A valine sits in the middle of a strongly acidic helix, a greasy spot with carboxylates for neighbours. Around it lies our site on the target, the enamine deaminase RidA from Micrococcales, a member of the YjgF/YER057c/UK114 family. The binder is a nanobody of 113 residues. Every structure and outcome here is a computed prediction, and none has been tested by experiment.

Target sequence: MSAGVRRVPEESNGALSSSVTVIGETAYTTVIPLDAEGRLVEGITAQSEAVIDALEVDLAAVGAGLADIAHLTIYLRDLAEHRPAFNEVYARRFGDRVPVRCAVGVAELARPTMLVELTAIAAVPRG

Starting nanobody: QVQLQESGGGLVQAGGSLRLSCAASGNTEELRAMGWYRQAPGKEREFVAAIARGGKTNYADSVKGRFTISRDNAKNTVYLQMNSLKPEDTAVYYCASFSRKYWGQGTQVTVSS

This is the structural model for those sequences.
């Protein structure tokens, strides 16, 4: 087992990505916009909701929430087209407790109609 | 504002099952990811399970395979099906939103050996 990195869950069981990892009091996660059946949700607004929901679910496993995110990287296809709708969802979901963030336009994401992917670095609250 | 009310706790023998419910009322359009935490006497509150509005779930390792979280968005209700219960599962179980903005009052689960 690796010293210094905790995985939640502990085993990937064949998956290429852990859901959440922790070093000390810092958690790391990345999310894509899937529904309960693992299918890609359609459209930028629905995908924005899905990825933020997925952040909440991943962070809950380590006792954290959106307000504990210190840094958020936002990958968007067709940045100029899609950033306004993503920002509308983001502003509503994060309110006044926002992370440092970086929004980047990308040529492709892992699935053909995937428009957004997020990666987050969050504090693990003592608790 | 949103109110969360848990129900379904009680006393059960080890190996038994319970189903907890969390009914949400009020301005429930604010609710997205929901879940369950628990706190045993003298211990810190710990994560049990979470479910997104779209249905993605996550579980603590200690309950994986034994507990199932689900939700009925039409009823604004989240459920926790707890199977193969152990004395170590004894705790007060709290329903929560994951922003930690809304918490229920808690429901006691006691698992006797």
């Amino acid at each position: 087992m690796s010293a210094g990195v905790r995985r939640v869950p502990e085993e990937s069981n064949g998956a290429l990505s852990s859901s959440v990892t922790v070093i000390g009091e810092t958690a790391y996660t990345t999310v894509i916009p899937l529904d309960a059946e693992g299918r890609l949700v359609e459209g930028i607004t629905a995908q924005s909701e899905a990825v933020i929901d997925a952040l909440e679910v991943d962070l809950a496993a380590v006792g954290a929430g959106l307000a504990d995110i210190a840094h958020l990287t936002i990958y968007l296809r067709d940045l100029a087209e899609h950033r306004p709708a993503f920002n509308e969802v983001y502003a509503r979901r994060f309110g006044d407790r926002v992370p440092v963030r970086c929004a980047v336009g990308v040529a492709e994401l892992a699935r053909p109609t995937m428009l957004v992917e997020l990666t987050a670095i969050a504090a693990v609250p003592r608790g | 504002q949103v109110q969360l009310q848990e129900s379904g706790g009680g006393l059960v023998q080890a190996g038994g099952s319970l189903r907890l419910s969390c009914a949400a009322s009020g301005n429930t359009e604010e609710l997205r990811a929901m879940g369950w935490y628990r706190q045993a006497p003298g211990k810190e509150r710990e994560f049990v399970a979470a479910i997104a509005r779209g249905g993605k779930t996550n579980y603590a390792d200690s309950v994986k395979g034994r507990f199932t979280i689900s939700r009925d968005n039409a009823k604004n209700t989240v459920y926790l099906q707890m199977n193969s219960l152990k004395p170590e599962d004894t705790a007060v179980y709290y329903c929560a939103s994951f922003s930690r903005k809304y918490w229920g009052q808690g429901t006691q689960v006691t698992v006797s050996s």

Residues are numbered sequentially along each chain, with no antibody scheme. Our valine is the target's Val57. In the starting model, the binder's CDR1 meets the helix at Glu49, Asp53 and Glu56, CDR2 lies over Ala54, Val57 and Asp58, and CDR3 reaches Ala60 and the loop residue Gly63. A script chooses the edits, and each variant is compared with the best design so far, the incumbent.

Q: If we built a variant with N58K and F98T, would it bind the target better than the starting design?

A: Most likely yes, the prediction says. In CDR2, Asn58 only grazes the target's Val57, Asp58 and Ala61. Lysine lies along all three, forms a salt bridge with Asp58 and hydrogen-bonds to Ser19, which suits a greasy stem with a charged tip. In CDR3, Thr98 touches the target's Ala60 as phenylalanine did. The lysine's contacts look persuasive, but we cannot divide the credit. Both edits are carried forward.

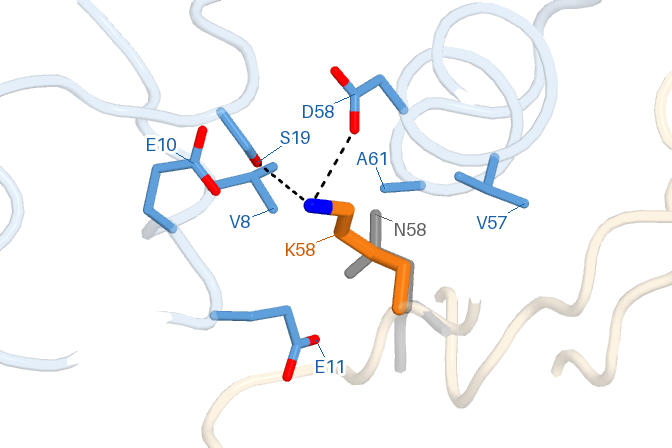
N58K near the target's Ser19, Val57, Asp58 and Ala61, with the old side chain gray, the new one orange and target residues blue. Only one of the repeated predictions is pictured each time, with dashes for its possible hydrogen bonds; the text counts only contacts that most of the models share.

Q: How would you summarise the effect on binding of I51R with R100G?

A: Predicted binding is reduced. Position 51 in CDR2 only brushes the target's Val57, as isoleucine or arginine. In CDR3, Arg100 hydrogen-bonds to the backbone of the target's Gly63, touches Pro125 and pairs with Asp68, while glycine keeps no steady contact. That loss is a tempting explanation, but either edit could be responsible.

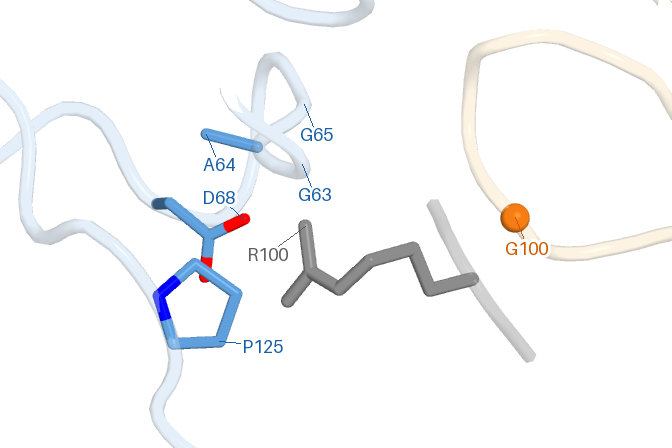
R100G beside the target's Gly63, Asp68 and Pro125.

Q: Does T98H impair binding?

A: Yes, binding is predicted to suffer. Thr98 rests against the target's Ala60, whereas histidine merely skims Ala60 and the stretch from Ala64 to Leu66. The binder's Arg100 also loses its hold on the target's Gly63 backbone and Pro125. Perhaps the polar ring seats poorly here and disturbs CDR3.

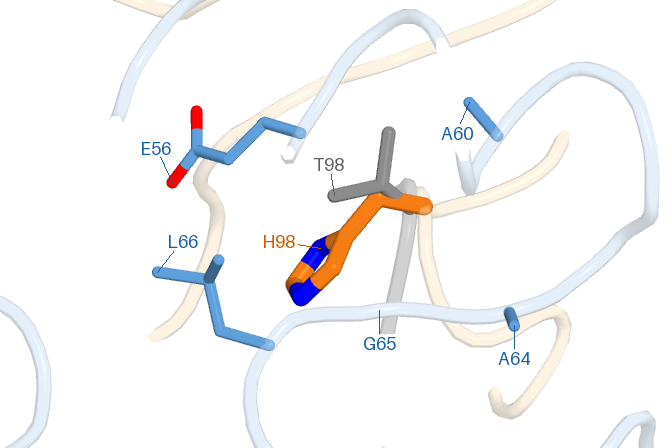
T98H near the target's Ala60, Ala64, Gly65 and Leu66.

Q: Would a Y59F variant outdo the incumbent?

A: Probably not; they are predicted to be about even. This CDR2 residue hydrogen-bonds to the target's Glu11 through its backbone, which phenylalanine does equally well. The hydroxyl seems dispensable, and the incumbent stays.

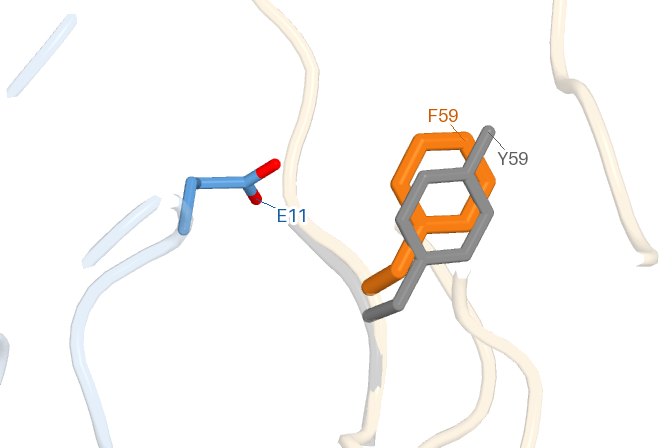
Y59F beside the target's Glu11.

Q: What does K58Y do to binding?

A: It greatly reduces predicted binding. Lys58 links the target's Ser19 and Asp58 while covering Val57 and Ala61. With tyrosine, the model cannot place the binder with confidence, so we have no new contacts to read. Losing the positive charge beside the target's Asp58 is a plausible cause.

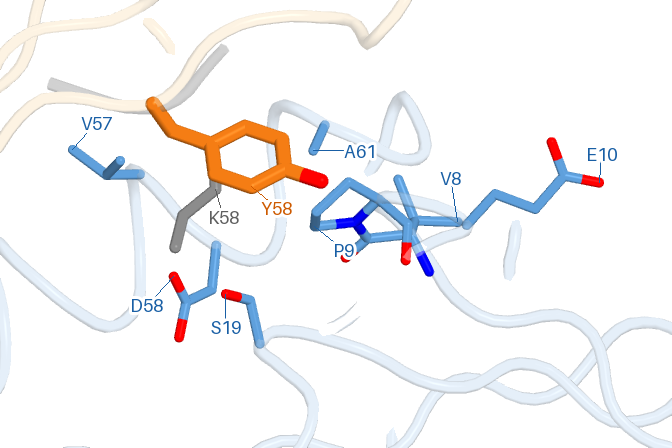
K58Y with the target's Ser19, Val57, Asp58 and Ala61.

Q: Is binding harmed by Y59R?

A: No, predicted binding is left about intact. Arginine keeps the backbone hydrogen bond to the target's Glu11 and adds a salt bridge to it, while the binder's Arg32 comes near the like-charged target Arg92. An exposed ion pair often earns little because water competes for both partners, and that may apply here. We keep Tyr59.

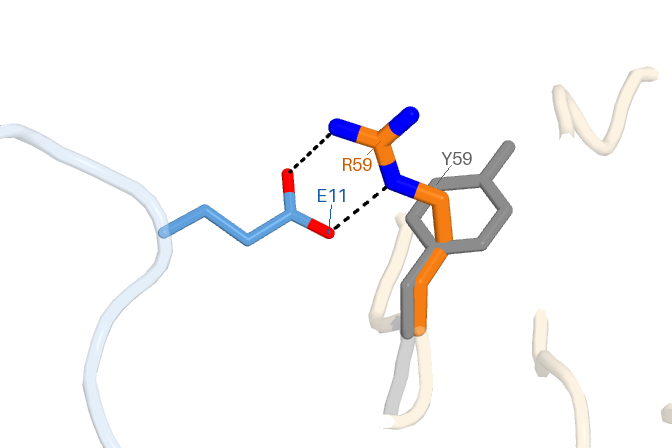
Y59R beside the target's Glu11.

Q: Suppose we made A50P: would it beat the incumbent?

A: Probably not; it is predicted to fall short. The binder's Ala50, in CDR2, lightly touches the target's Val57 and Ala60. Proline presses against both, and the binder's Ala33 regains a backbone hydrogen bond to Glu56, but framework Phe47 loses Ala60. Proline may strain the binder's strand or displace a neighbour, so closer contact need not mean a better fit.

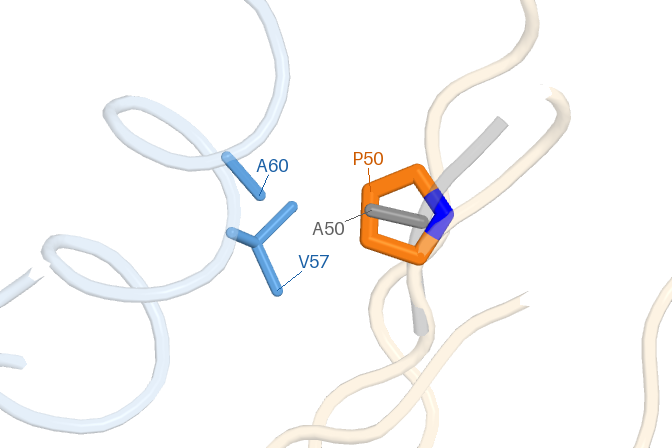
A50P against the target's Val57 and Ala60.

Q: What is the consequence of R100H for binding?

A: Predicted binding is essentially unaltered. Histidine gives up the arginine's contacts with the target's Gly63, Asp68 and Pro125. CDR2 adjusts, gaining links to the target's Ala36 and Asp58 while loosening at Asp53 and Ala54. So Arg100's contacts appear replaceable, and their loss alone is a poor explanation for the earlier I51R and R100G result. The incumbent stands.

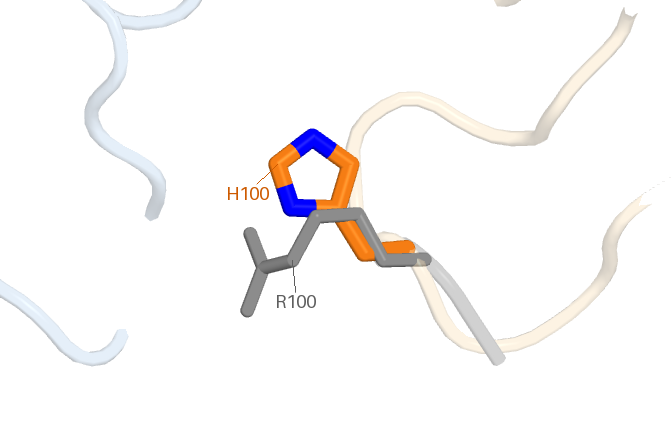
R100H, with the old binder laid onto the new pose and no target residue close enough to draw.

Q: Do I51L and G55Q together impair binding?

A: Yes, severely, by prediction. Leu51 grazes the target's Val57 just as isoleucine does. In CDR2, Gly55 scarcely meets the target's Ala36, while glutamine hydrogen-bonds to the Leu34 backbone and lies against Asp53. Meanwhile the binder's Lys56 loses Ala54, and Arg100 loses Pro125. The turn may need glycine's flexibility, or the loop may need Ile51 for support; this variant cannot tell us which.

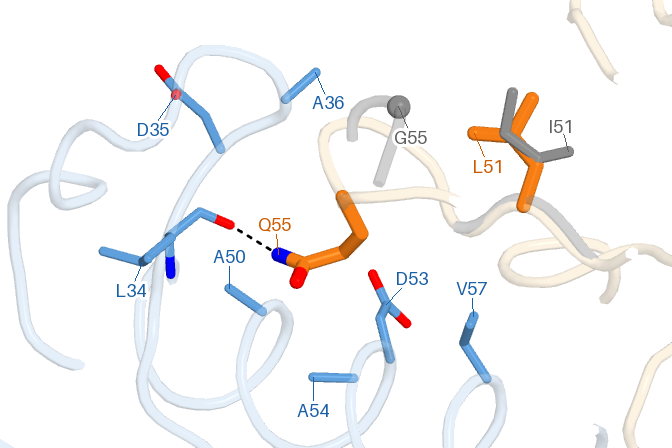
G55Q and I51L near the target's Leu34, Ala36, Asp53 and Val57, with the old binder laid onto the new pose.

Q: Would a K101G variant bind better than the incumbent?

A: Most likely yes, according to the model. Neither lysine nor glycine at this CDR3 position holds the target steadily, but the neighbours move. The binder's Thr98 leaves the target's Ala60 for Gly63 and hydrogen-bonds to the Ala64 backbone, Arg100 releases Gly63, and the binder's Ala50 settles on Val57. Glycine presumably lets CDR3 take a more suitable shape. The edit is kept.

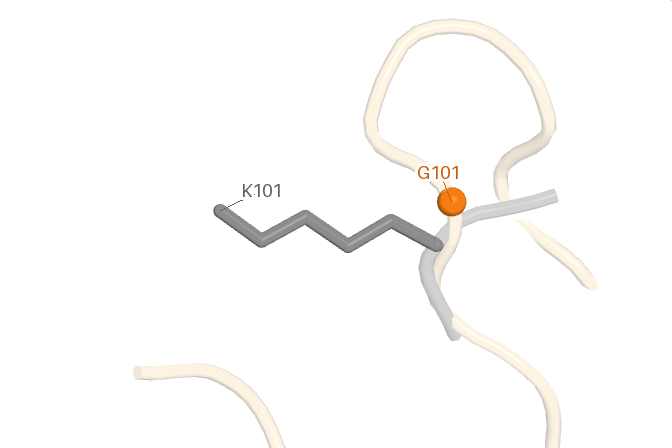
K101G, with no target residue close enough to draw.

Q: How would you sum up K56L?

A: Predicted binding is enhanced. At this CDR2 position, both lysine and leucine lie against the target's Ala54 and Val57. The partners are unchanged, so we look to chemistry: they are nonpolar, and leucine can probably cover them without bringing a charge out of water. Leu56 joins the incumbent.

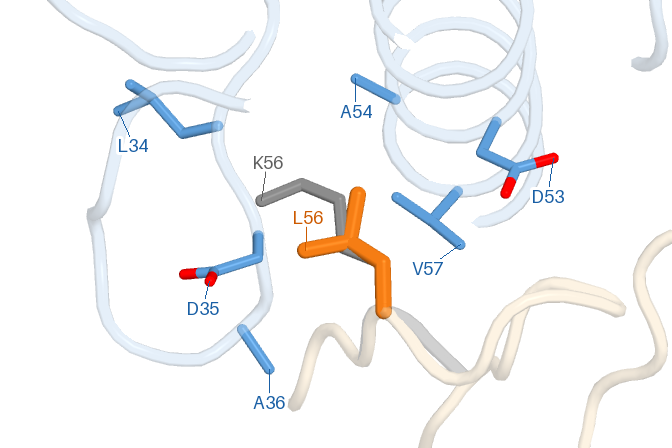
K56L over the target's Ala54 and Val57.

Q: With Gly101 and Leu56 in place, does K58Y impair binding?

A: Yes, the predicted loss is large. This time we can see the tyrosine, which touches the target's Val8, Ser19 and Ala61 and hydrogen-bonds to the Val8 backbone. Gone are the lysine's salt bridge to Asp58, hydrogen bond to Ser19 and contact with Val57. The new interactions appear to be a poor exchange.

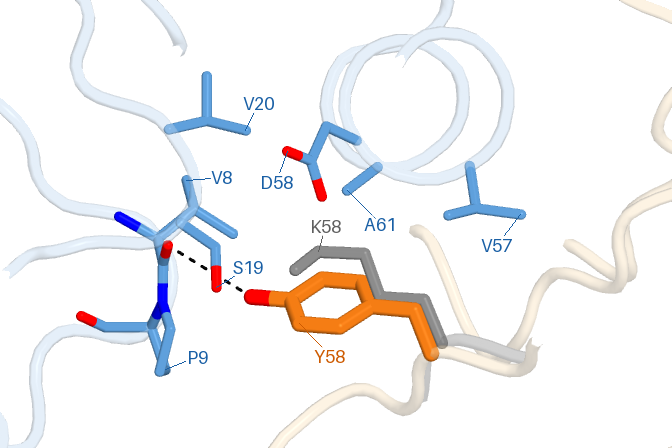
K58Y among the target's Val8, Ser19, Asp58 and Ala61.

Q: If R32I were built, would it overtake the incumbent?

A: Probably not; it is expected to bind less well. In CDR1, Arg32 sits near the target's Arg93, an apparent repulsion that isoleucine removes while touching Glu56. Those contacts do not explain the decline. However, Arg32 pairs with the target's Glu49 and Asp53 in the starting model, so its charge may suit this acidic helix overall.

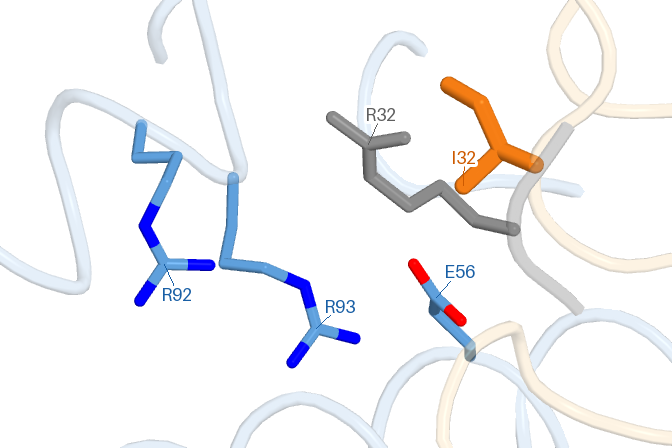
R32I near the target's Glu56, Arg92 and Arg93.

Q: What does A33V mean for binding?

A: Enhanced binding is predicted. In CDR1, Ala33 touches the target's Glu56, and valine extends that contact to Val57. The binder's Ser99 also gains a hydrogen bond to Glu56 and contact with Gly65, though Lys58 lies less closely against Asp58. The added methyl groups seem to fill a gap over the helix. We carry Val33 forward.

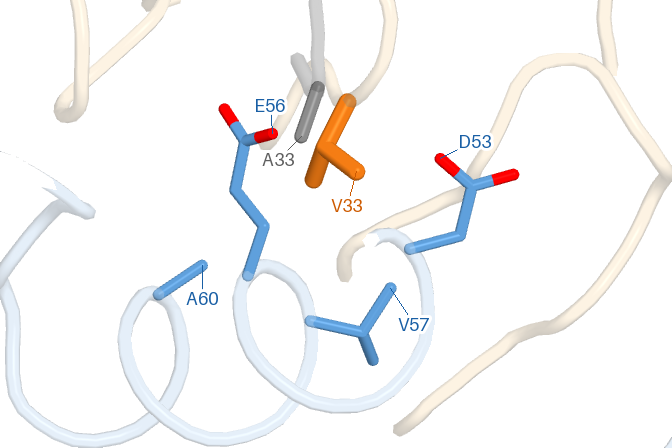
A33V against the target's Glu56 and Val57.

Q: Does G54A weaken binding?

A: No, the prediction leaves it much as it was. Glycine and alanine at this CDR2 position both just skim the target's Ala36 and Asp53, and the binder's Thr98 picks up contact with Ala64. There seems to be room for a methyl group but little for it to do, so Gly54 stays.

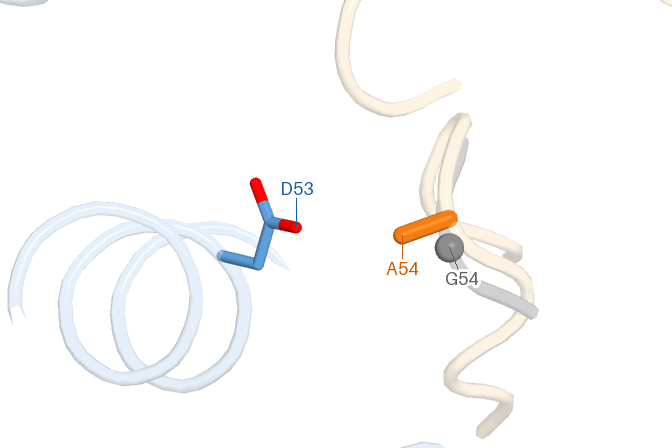
G54A beside the target's Asp53.

Q: Would K58W give a stronger binder than the incumbent?

A: Probably not; the model puts it behind. Tryptophan spreads over the target's Val8, Pro9, Ser19, Val20, Val57, Asp58 and Ala61, but forms neither the lysine's salt bridge to Asp58 nor its hydrogen bond to Ser19. As with tyrosine, aromatic surface apparently cannot replace a well-placed charge.

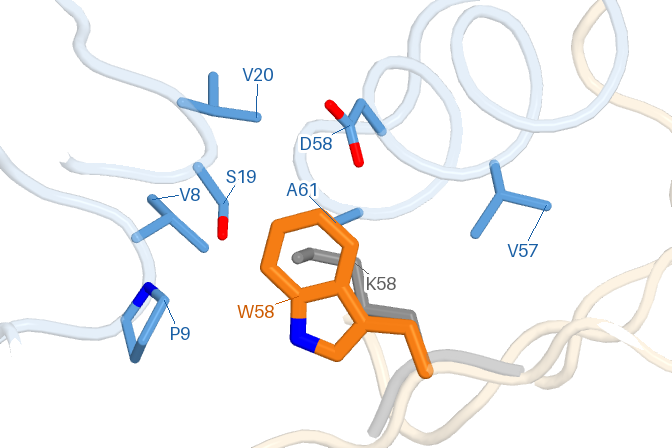
K58W among the target's Val8, Pro9, Ser19, Val20, Val57, Asp58 and Ala61.

Q: What is the net effect of V33I with G55Q?

A: Predicted binding is reduced. Ile33 keeps the target's Glu56 and Val57 and reaches Ala60, while Gln55, like glycine, hardly meets Ala36. The binder's Ser99 loses Glu56 and Gly65, and Arg100 approaches the like-charged target Arg97. Isoleucine may crowd CDR3, but G55Q has now appeared in two weaker variants, and neither edit is tested alone.

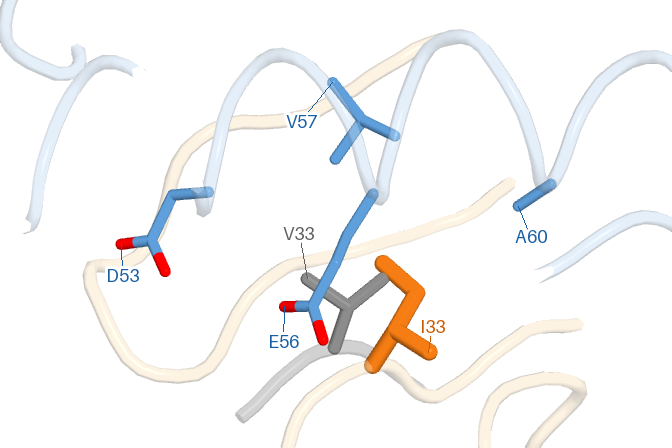
V33I beside the target's Glu56, Val57 and Ala60.

Q: Does V33R impair binding?

A: Yes, predicted binding drops sharply. Arginine touches the target's Glu56 but loses Val57, and the pose shifts. The binder's Arg32 gives up its salt bridge with Asp53, and its Arg53 comes near the target's positive Arg93. Despite the acids nearby, this spot probably has room only for something compact.

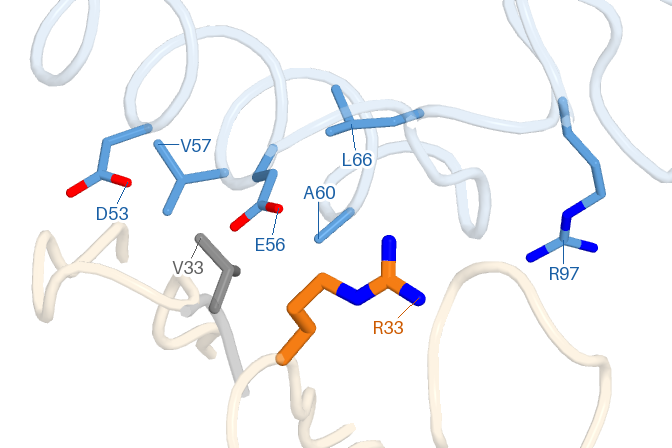
V33R near the target's Asp53, Glu56 and Val57.

The best design overall carries A33V, K56L, N58K, F98T and K101G. It is predicted to bind far better than the start, and its interface is modelled with confidence.

Final nanobody: QVQLQESGGGLVQAGGSLRLSCAASGNTEELRVMGWYRQAPGKEREFVAAIARGGLTKYADSVKGRFTISRDNAKNTVYLQMNSLKPEDTAVYYCASTSRGYWGQGTQVTVSS

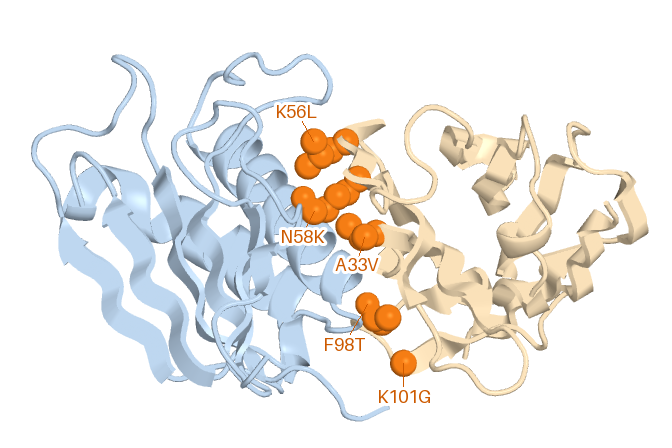
The final complex, with the target pale blue, the binder pale orange and the side chains that differ from the start as orange spheres.

So what does this target want? The predictions favor compact nonpolar side chains around its Val57: valine at binder position 33 and leucine at 56, with framework Phe47 covering the target's Ala60 and Ala61. They favor positive charge on either side, with the binder's Lys58 reaching Asp58 and Ser19, and Arg32 pairing with Glu49 and Asp53. In CDR3 they favor glycine at 101 and the small polar Thr98 and Ser99, which hydrogen-bond to the target's Ala64 and Leu66 backbone and to Glu56.

Binder positions 54, 59 and 100 tolerate some change, without predicted gain. The predictions argue against tyrosine or tryptophan at 58, arginine at 33, isoleucine at 32, proline at 50 and histidine at 98, and they counsel caution at 51 and 55, which were changed only alongside other edits. On this surface, they favor matching the size and charge of each spot over simply touching more of it.